The target is an HNH domain-containing protein from Faecalibaculum rodentium, possibly just one domain of it: MKYGYCFLCGKWSLLERHHIFGGAYRKKSEKYGLVVDLCGIECHREGPNAAHRNKETMDKLHQYGQKKYMCEHNANIDEFRQEFGKNYL

The starting binder is a nanobody: EVQLVESGGGLVQAGESLRLSCAASGSIEFFRSLGWYRQPPGKQREGVAAIYPIGNTSYAESVKGRFAISKANAKNTVYLQMNSLRPEDTAVYYCKVLKDDIEYWGQGTQVTVSS

This is the structural model for those sequences.
């Protein structure tokens, strides 16, 4: 863990890594750099807008990750679906 | 290298509104953060508002409810809507972006609020 600015709230804090696509896609998220750093309590696990507690936040993170992947790999939606199983846009 | 150009500053009376714009030389969609800072006369530069990649925002306590930050990715532009302006909002306002752990700053635009 390291100190830095939280991806969601911008506060300087101790950060936890959040893999944008989890479960079966956690290793792919790591491989393609689809990881963001979040303050552990407020934005990652427990706050009202935390990634693990708020569907809107998680949906927006998925959309961000998909756009980032498609831009970096010059990929279309079908190619993203093939890699990550779903279209989030 | 990112270049930033602020516009929209000026002289207004207390209670009026202004909208600041910050045009970036390239895409802003994946910047780590975009924000506004201000430097009041004789004081240190202070943070005002920020917007993050998924659209979430933060504000200094002194501007909450009066100022609103937004962005238009298609125009590579960040905005600061400033309502209910007060004389203490008088400052040079700076746009800042964070890209690849590098901070880029605009030249600043003067906002003056007279009573």
């Amino acid at each position: 863990m390291k100190y830095g600015y939280c991806f969601l709230c911008g506060k300087w804090s101790l950060l936890e890594r959040h893999h944008i696509f989890g479960g079966a896609y956690r290793k792919k998220s790591e491989k393609y750099g689809l990881v963001v750093d979040l303050c552990g309590i407020e934005c990652h696990r427990e706050g009202p807008n935390a990634a693990h507690r708020n569907k809107e936040t998680m949906d927006k993170l998925h959309q961000y990750g998909q756009k980032k992947y498609m831009c970096e790999h010059n990929a279309n939606i079908d190619e993203f679906r093939q890699e990550f199983g779903k279209n989030y846009l | 290298e990112v270049q930033l150009v602020e516009s929209g500053g000026g002289l207004v009376q207390a209670g009026e509104s202004l909208r600041l714009s910050c045009a970036a030389s390239g895409s802003i969609e994946f910047f780590r953060s975009l924000g506004w800072y201000r430097q009041p006369p004789g004081k240190q530069r202070e943070g005002v508002a920020a917007i993050y990649p998924i659209g979430n925002t933060s504000y200094a306590e002194s501007v909450k409810g009066r100022f609103a930050i937004s962005k238009a990715n298609a125009k590579n532009t960040v905005y600061l809507q400033m309502n209910s302006l007060r004389p203490e909002d008088t400052a040079v306002y700076y746009c800042k972006v964070l890209k690849d752990d590098i901070e880029y700053w605009g030249q600043g635009t003067q906002v003056t609020v007279s009573s």

Numbering runs sequentially along each chain, not by an antibody scheme. The target site combines an N-terminal stretch, Tyr5 to Gly10, with a helix carrying Lys60, Tyr64, Lys67, Lys68 and Cys71. The binder's CDR1 meets the helix and reaches Tyr5 and Phe7, while CDR2 spans both parts. All structures and binding changes here are computed, and none is confirmed by measurement.

## Step 1: F31Y and R32Q

F31Y with R32Q in the binder is expected to raise affinity. Position 31 has no lasting target contact either way. Gln32 gives up Arg32's hydrogen bond to the target's Tyr5 backbone and its contact with Phe7, and binder Ile54 leaves Tyr64. These losses don't explain the gain. Both substitutions carry forward.

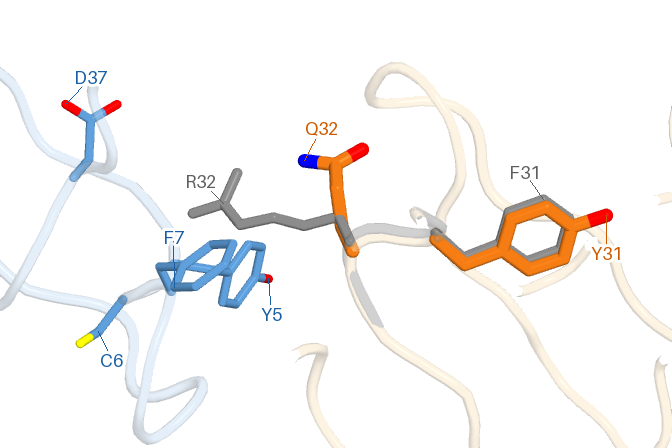
R32Q and F31Y near Tyr5, Phe7 and Asp37, with old side chains gray, new ones orange and target residues blue. In every panel, a dashed line is a polar contact in that particular model; the text goes by what most predictions agree on, which may be fewer bonds.

## Step 2: F30Y and Y52M

F30Y with Y52M seems, in the prediction, to diminish affinity sharply. Binder Phe30 normally nestles among the target's Tyr64, Lys67, Lys68 and Cys71, while Tyr52 covers Leu8 to Gly10 and hydrogen-bonds to the Cys9 backbone. The variant has no reliable placement, so neither substitution can be singled out.

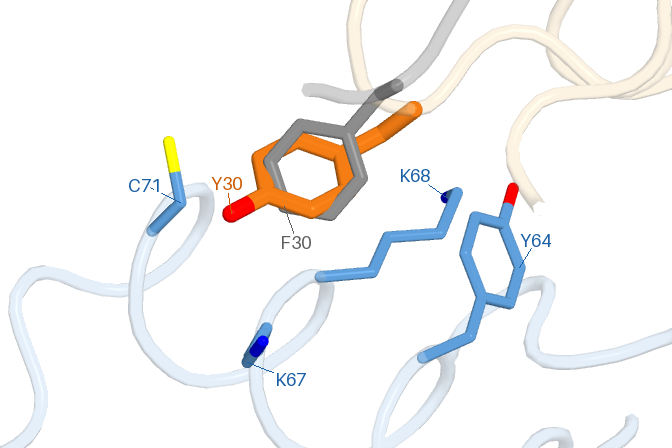
F30Y beside target Tyr64, Lys67, Lys68 and Cys71.

## Step 3: F30L and Y52S

As far as predicted binding goes, F30L with Y52S is strongly detrimental. The complex is again too uncertain to read. Leucine is hydrophobic but lacks a flat ring to lay against the target helix, and serine is much smaller than tyrosine, so both changes plausibly cost buried surface.

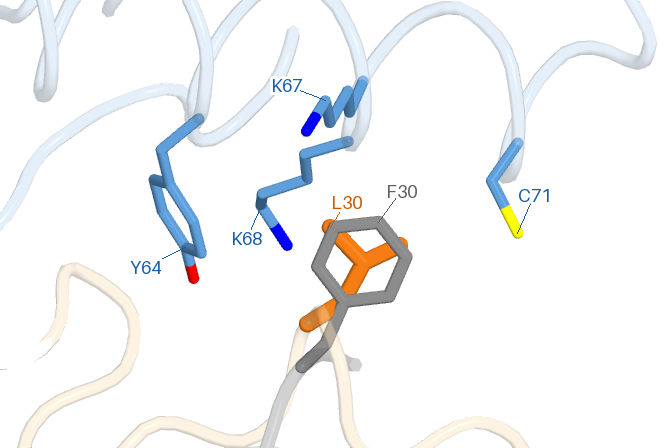
F30L with target Tyr64, Lys67, Lys68 and Cys71.

## Step 4: I54L and S58N

I54L with S58N is expected to raise affinity. Leu54 keeps isoleucine's contacts with the target's Leu8, Lys60 and Leu61 and adds Phe7 and Tyr64, perhaps because branching farther from the backbone suits this hydrophobic patch. Unlike Ser58, Asn58 hydrogen-bonds to the target's Cys9 backbone, while binder Tyr52 stops doing so. Either substitution could be helping, and both are kept.

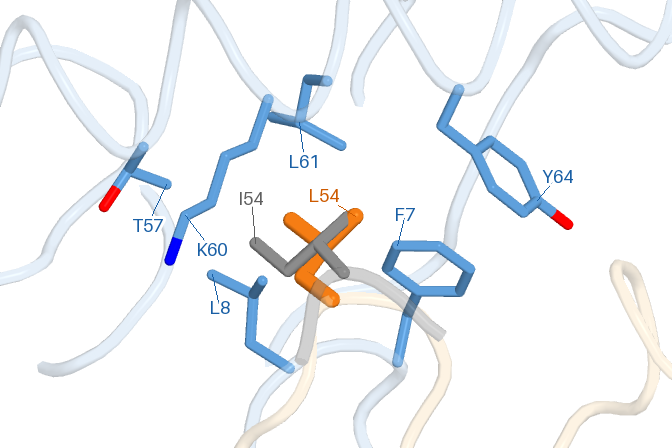
I54L among target Phe7, Leu8, Lys60, Leu61 and Tyr64.

## Step 5: F30H and N58W

F30H with N58W seems to diminish modelled affinity greatly, leaving no trustworthy arrangement of the complex. Histidine offers the target helix a smaller, more polar ring than phenylalanine, and tryptophan replaces the amide that bonded to target Cys9.

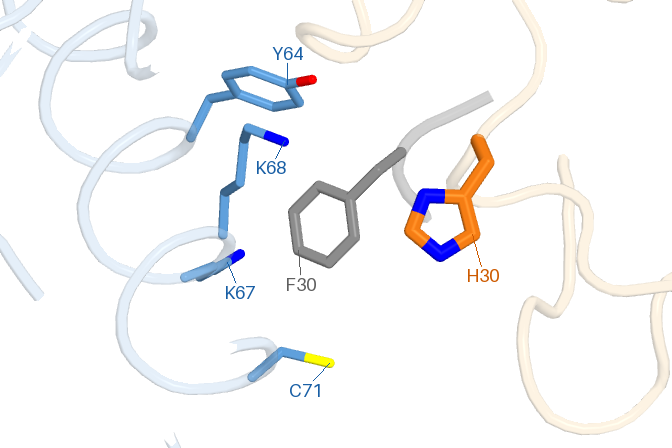
F30H next to target Tyr64, Lys67, Lys68 and Cys71.

## Step 6: F30V and N56I

For predicted binding, F30V with N56I is very detrimental, and the binder's position is unresolved. Valine probably covers too little of the target helix, while isoleucine's side chain cannot replace Asn56's hydrogen bond to the target's Leu8 backbone.

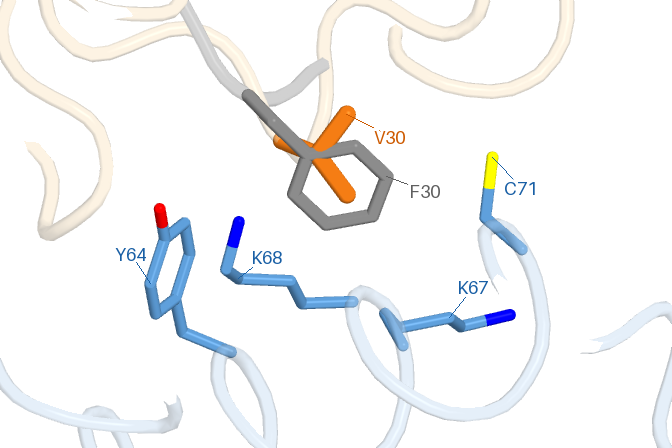
F30V facing target Tyr64, Lys67, Lys68 and Cys71.

## Step 7: Y52W and L98M

Y52W with L98M is expected to lower affinity substantially. Trp52 retains the target's Cys9 and Gly10 and adds Tyr5, while position 98 in CDR3 stays unengaged. Binder Glu29 loses its salt bridge to target Lys67, though that need not be the cause. Touching more of the target does not guarantee a better design.

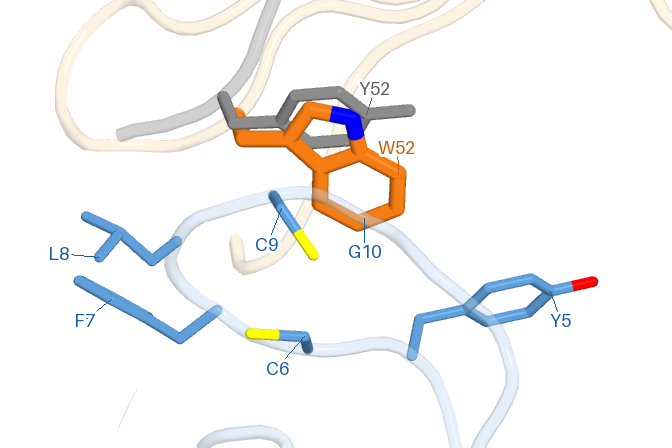
Y52W along the target stretch from Tyr5 to Gly10.

## Step 8: N58W and L98V

N58W with L98V seems to diminish computed affinity. Trp58 drops the hydrogen bond to target Cys9 without finding a replacement, a likely cause since neither Leu98 nor Val98 holds onto the target. Trp58 does allow a defined complex here, which points to F30H as contributing to the larger loss in step 5.

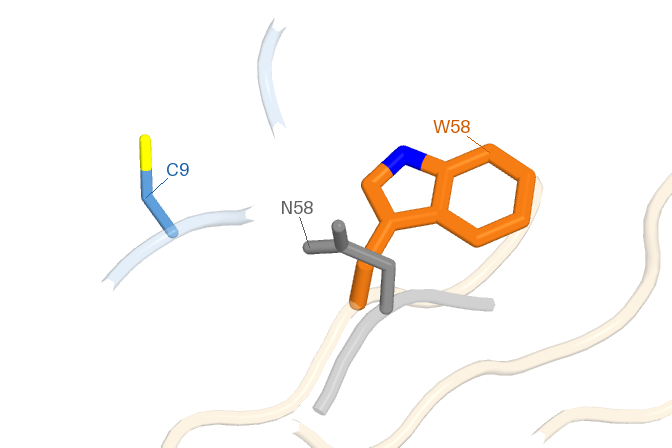
N58W near target Cys9.

## Step 9: L54I and L98S

In the prediction, L54I with L98S is highly detrimental to binding. Ile54 loses the target's Phe7 and Tyr64, reversing the contacts gained in step 4. Binder Tyr52 recovers its bond to Cys9, but Glu29 loses Lys67. Ser98 makes no lasting contact, although an indirect effect on CDR3 is possible.

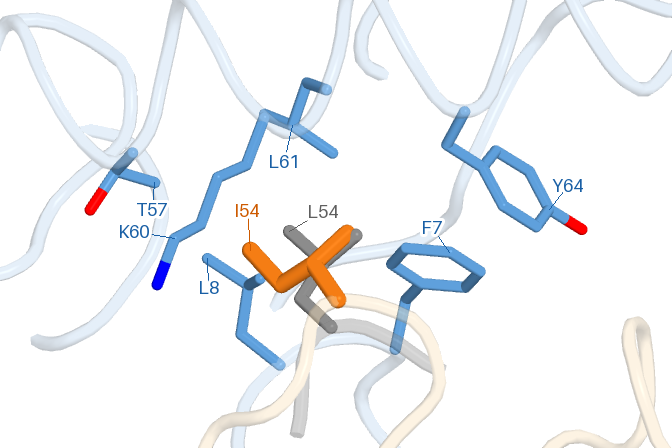
L54I with target Phe7, Leu8, Lys60, Leu61 and Tyr64.

## Step 10: E29A and P53K

E29A with P53K is expected to lower affinity steeply, and no dependable complex emerges. Alanine cannot form Glu29's salt bridge with target Lys67. Lysine puts a long, charged chain where compact Pro53 rests against the target's Phe7 and Tyr64, probably a poor match.

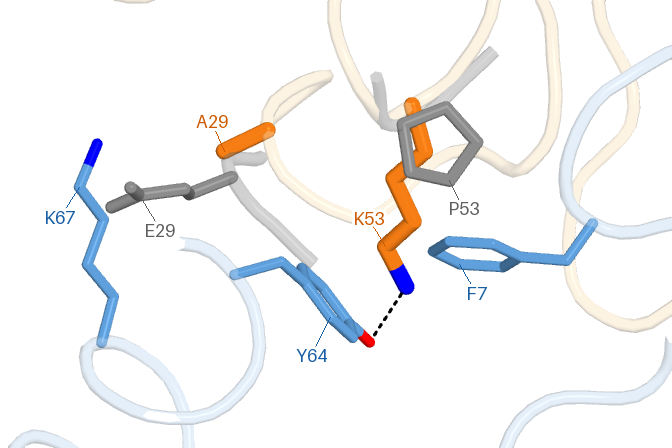
P53K and E29A near target Phe7, Tyr64 and Lys67.

## Step 11: E29S and N58F

E29S with N58F seems to diminish predicted affinity severely. Ser29 trades the salt bridge to target Lys67 for a faint brush with Tyr64, and Phe58 loses the hydrogen bond to Cys9. Binder Leu98 gains contact with target Tyr5, apparently too little compensation.

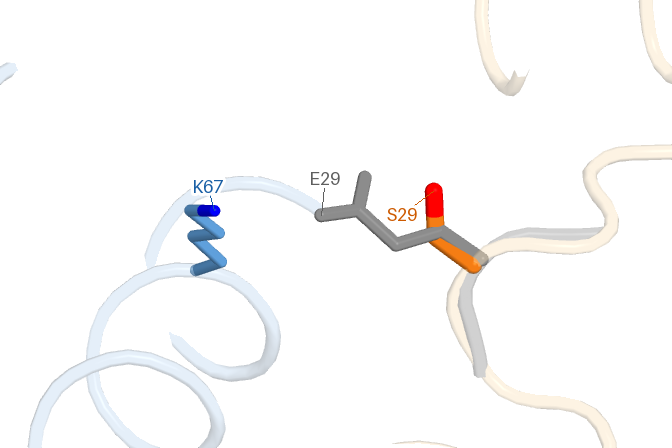
E29S beside target Lys67.

## Step 12: Y52M and K99R

As far as modelled binding goes, Y52M with K99R is beneficial, and the pair joins the best design so far. The binder shifts on the target. Met52 keeps Gly10 and exchanges Cys9 for Tyr5 and Phe7, perhaps because its flexible chain fits against their rings. Binder Ala50 and Asn58 also reach Tyr5, Asn56 touches Cys9, and Asn58 now bonds to the Gly10 backbone.

Meanwhile, binder Leu54 leaves Leu8 and Lys60, and Glu29's salt bridge disappears, so that bridge looks dispensable in this arrangement. Position 99 stays unengaged, but an indirect role can't be excluded. Since Met52 is accommodated here, F30Y becomes the likelier problem in step 2.

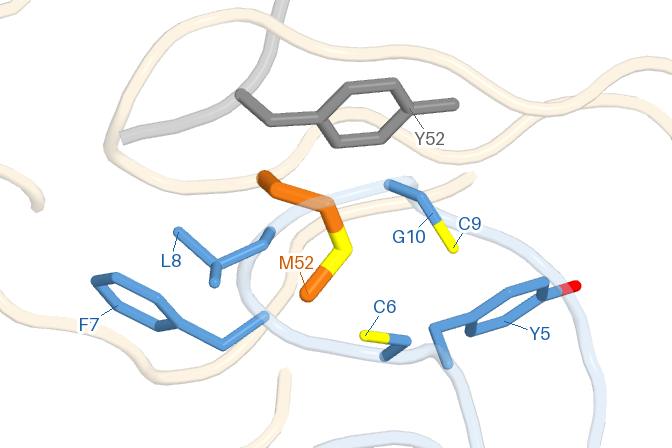
Y52M along target residues Tyr5 to Gly10.

## Step 13: P53A and D100G

P53A with D100G is expected to leave affinity roughly intact. Ala53 keeps the target's Phe7 but loses Tyr64, and Gly100 gives up a marginal touch on Lys68. Binder Asn56 loses its packing with Leu8, while Gln32 gains Phe7, Val36 and a hydrogen bond to the Val35 backbone. These changes may cancel out, and neither substitution is kept.

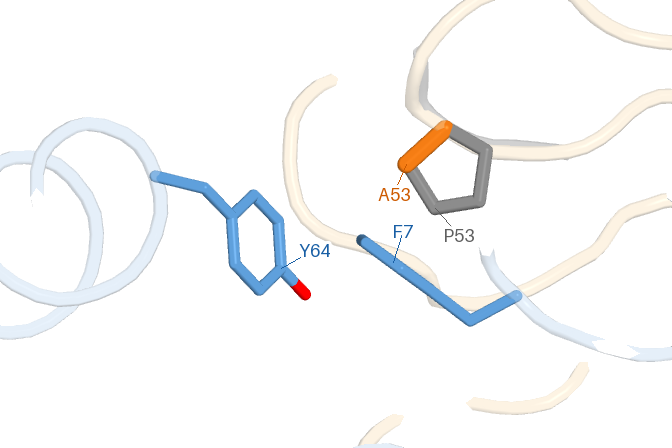
P53A next to target Phe7 and Tyr64.

## Step 14: L54I and N58S

L54I with N58S seems to diminish computed affinity heavily. Ile54 touches the target's Leu8 and Lys60 instead of Phe7. Ser58 still bonds to the Gly10 backbone but loses Tyr5. Binder Met52 also loses Tyr5, though Tyr37 picks it up, and Asp101 loses a salt bridge to target Arg17. Undoing step 4 thus appears costly in the shifted arrangement too.

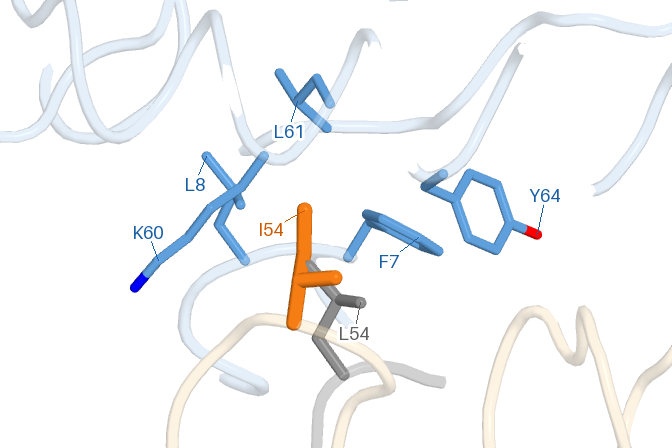
L54I near target Phe7, Leu8, Lys60, Leu61 and Tyr64.

## Step 15: Y31G and P53S

For predicted binding, Y31G with P53S is strongly detrimental. Gly31 loses a slight contact with target Tyr64, and Ser53 keeps only Phe7. Binder Leu54 gains Tyr64, but Asp101 again loses Arg17. Ala53 shed the same contact in step 13 without a net cost, so serine's polarity or a floppier CDR1 may be responsible.

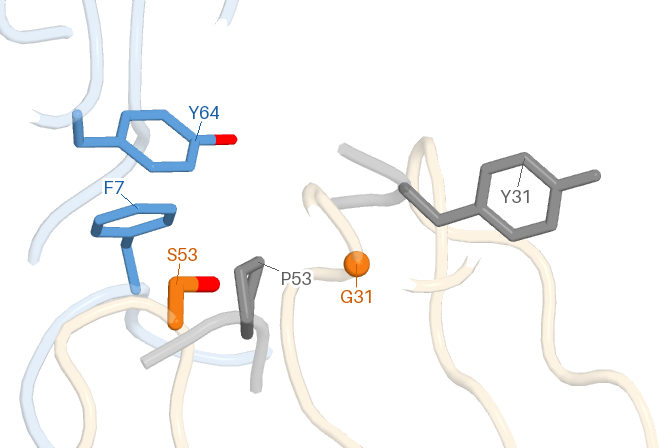
P53S and Y31G with target Phe7 and Tyr64.

## Step 16: F30E and P53I

F30E with P53I is expected to lower affinity drastically, with no credible placement for the binder. Despite the target's nearby lysines, glutamate is probably a poor substitute for a ring lying against their aliphatic stems and Tyr64. Isoleucine may also crowd the spot proline occupies.

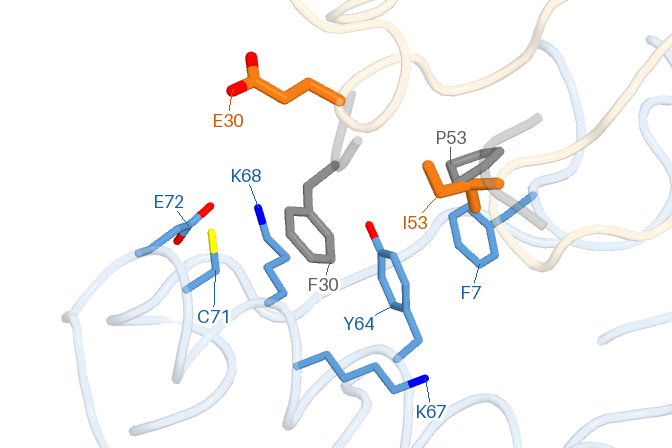
F30E and P53I near target Phe7, Tyr64, Lys67, Lys68 and Cys71.

## The resulting design

The best design overall comes from step 12 and carries F31Y, R32Q, Y52M, I54L, S58N and K99R. It is predicted to bind far better than the start, with moderate confidence in the modelled interface.

Its sequence is: EVQLVESGGGLVQAGESLRLSCAASGSIEFYQSLGWYRQPPGKQREGVAAIMPLGNTNYAESVKGRFAISKANAKNTVYLQMNSLRPEDTAVYYCKVLRDDIEYWGQGTQVTVSS

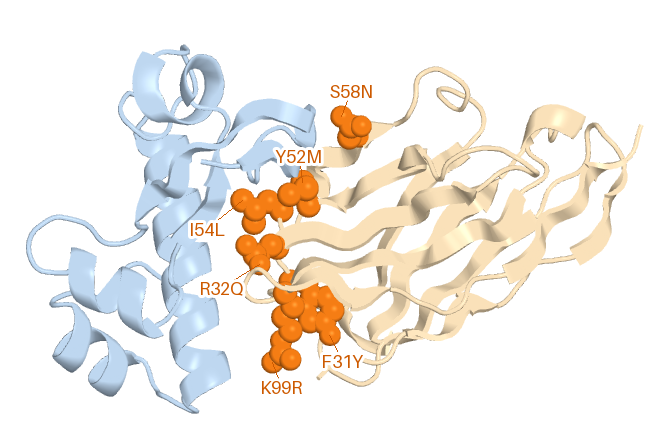
The final complex, with the target pale blue, the binder pale orange and side chains that differ from the start as orange spheres.

## What this target wants

On the target helix, the predictions favor phenylalanine at binder position 30, against Tyr64, Lys67, Lys68 and Cys71. Every variant replacing it loses a defined complex, though each also carries another substitution.

Around the target's Tyr5 and Phe7, they favor modestly sized nonpolar side chains in CDR2: Ala50, flexible Met52, compact Pro53 and leucine rather than isoleucine at 54. Binder Asn56 and Asn58 supply small polar groups for the target backbone at Leu8 and Gly10. Binder Asp101 pairs with the target's Lys2 and Arg17, although target Asp37 puts a like charge nearby.

With the caveat that substitutions come in pairs, the predictions argue against replacing Phe30 or Asn56, against aromatics at 58, tryptophan or serine at 52, and anything bulky or polar at 53.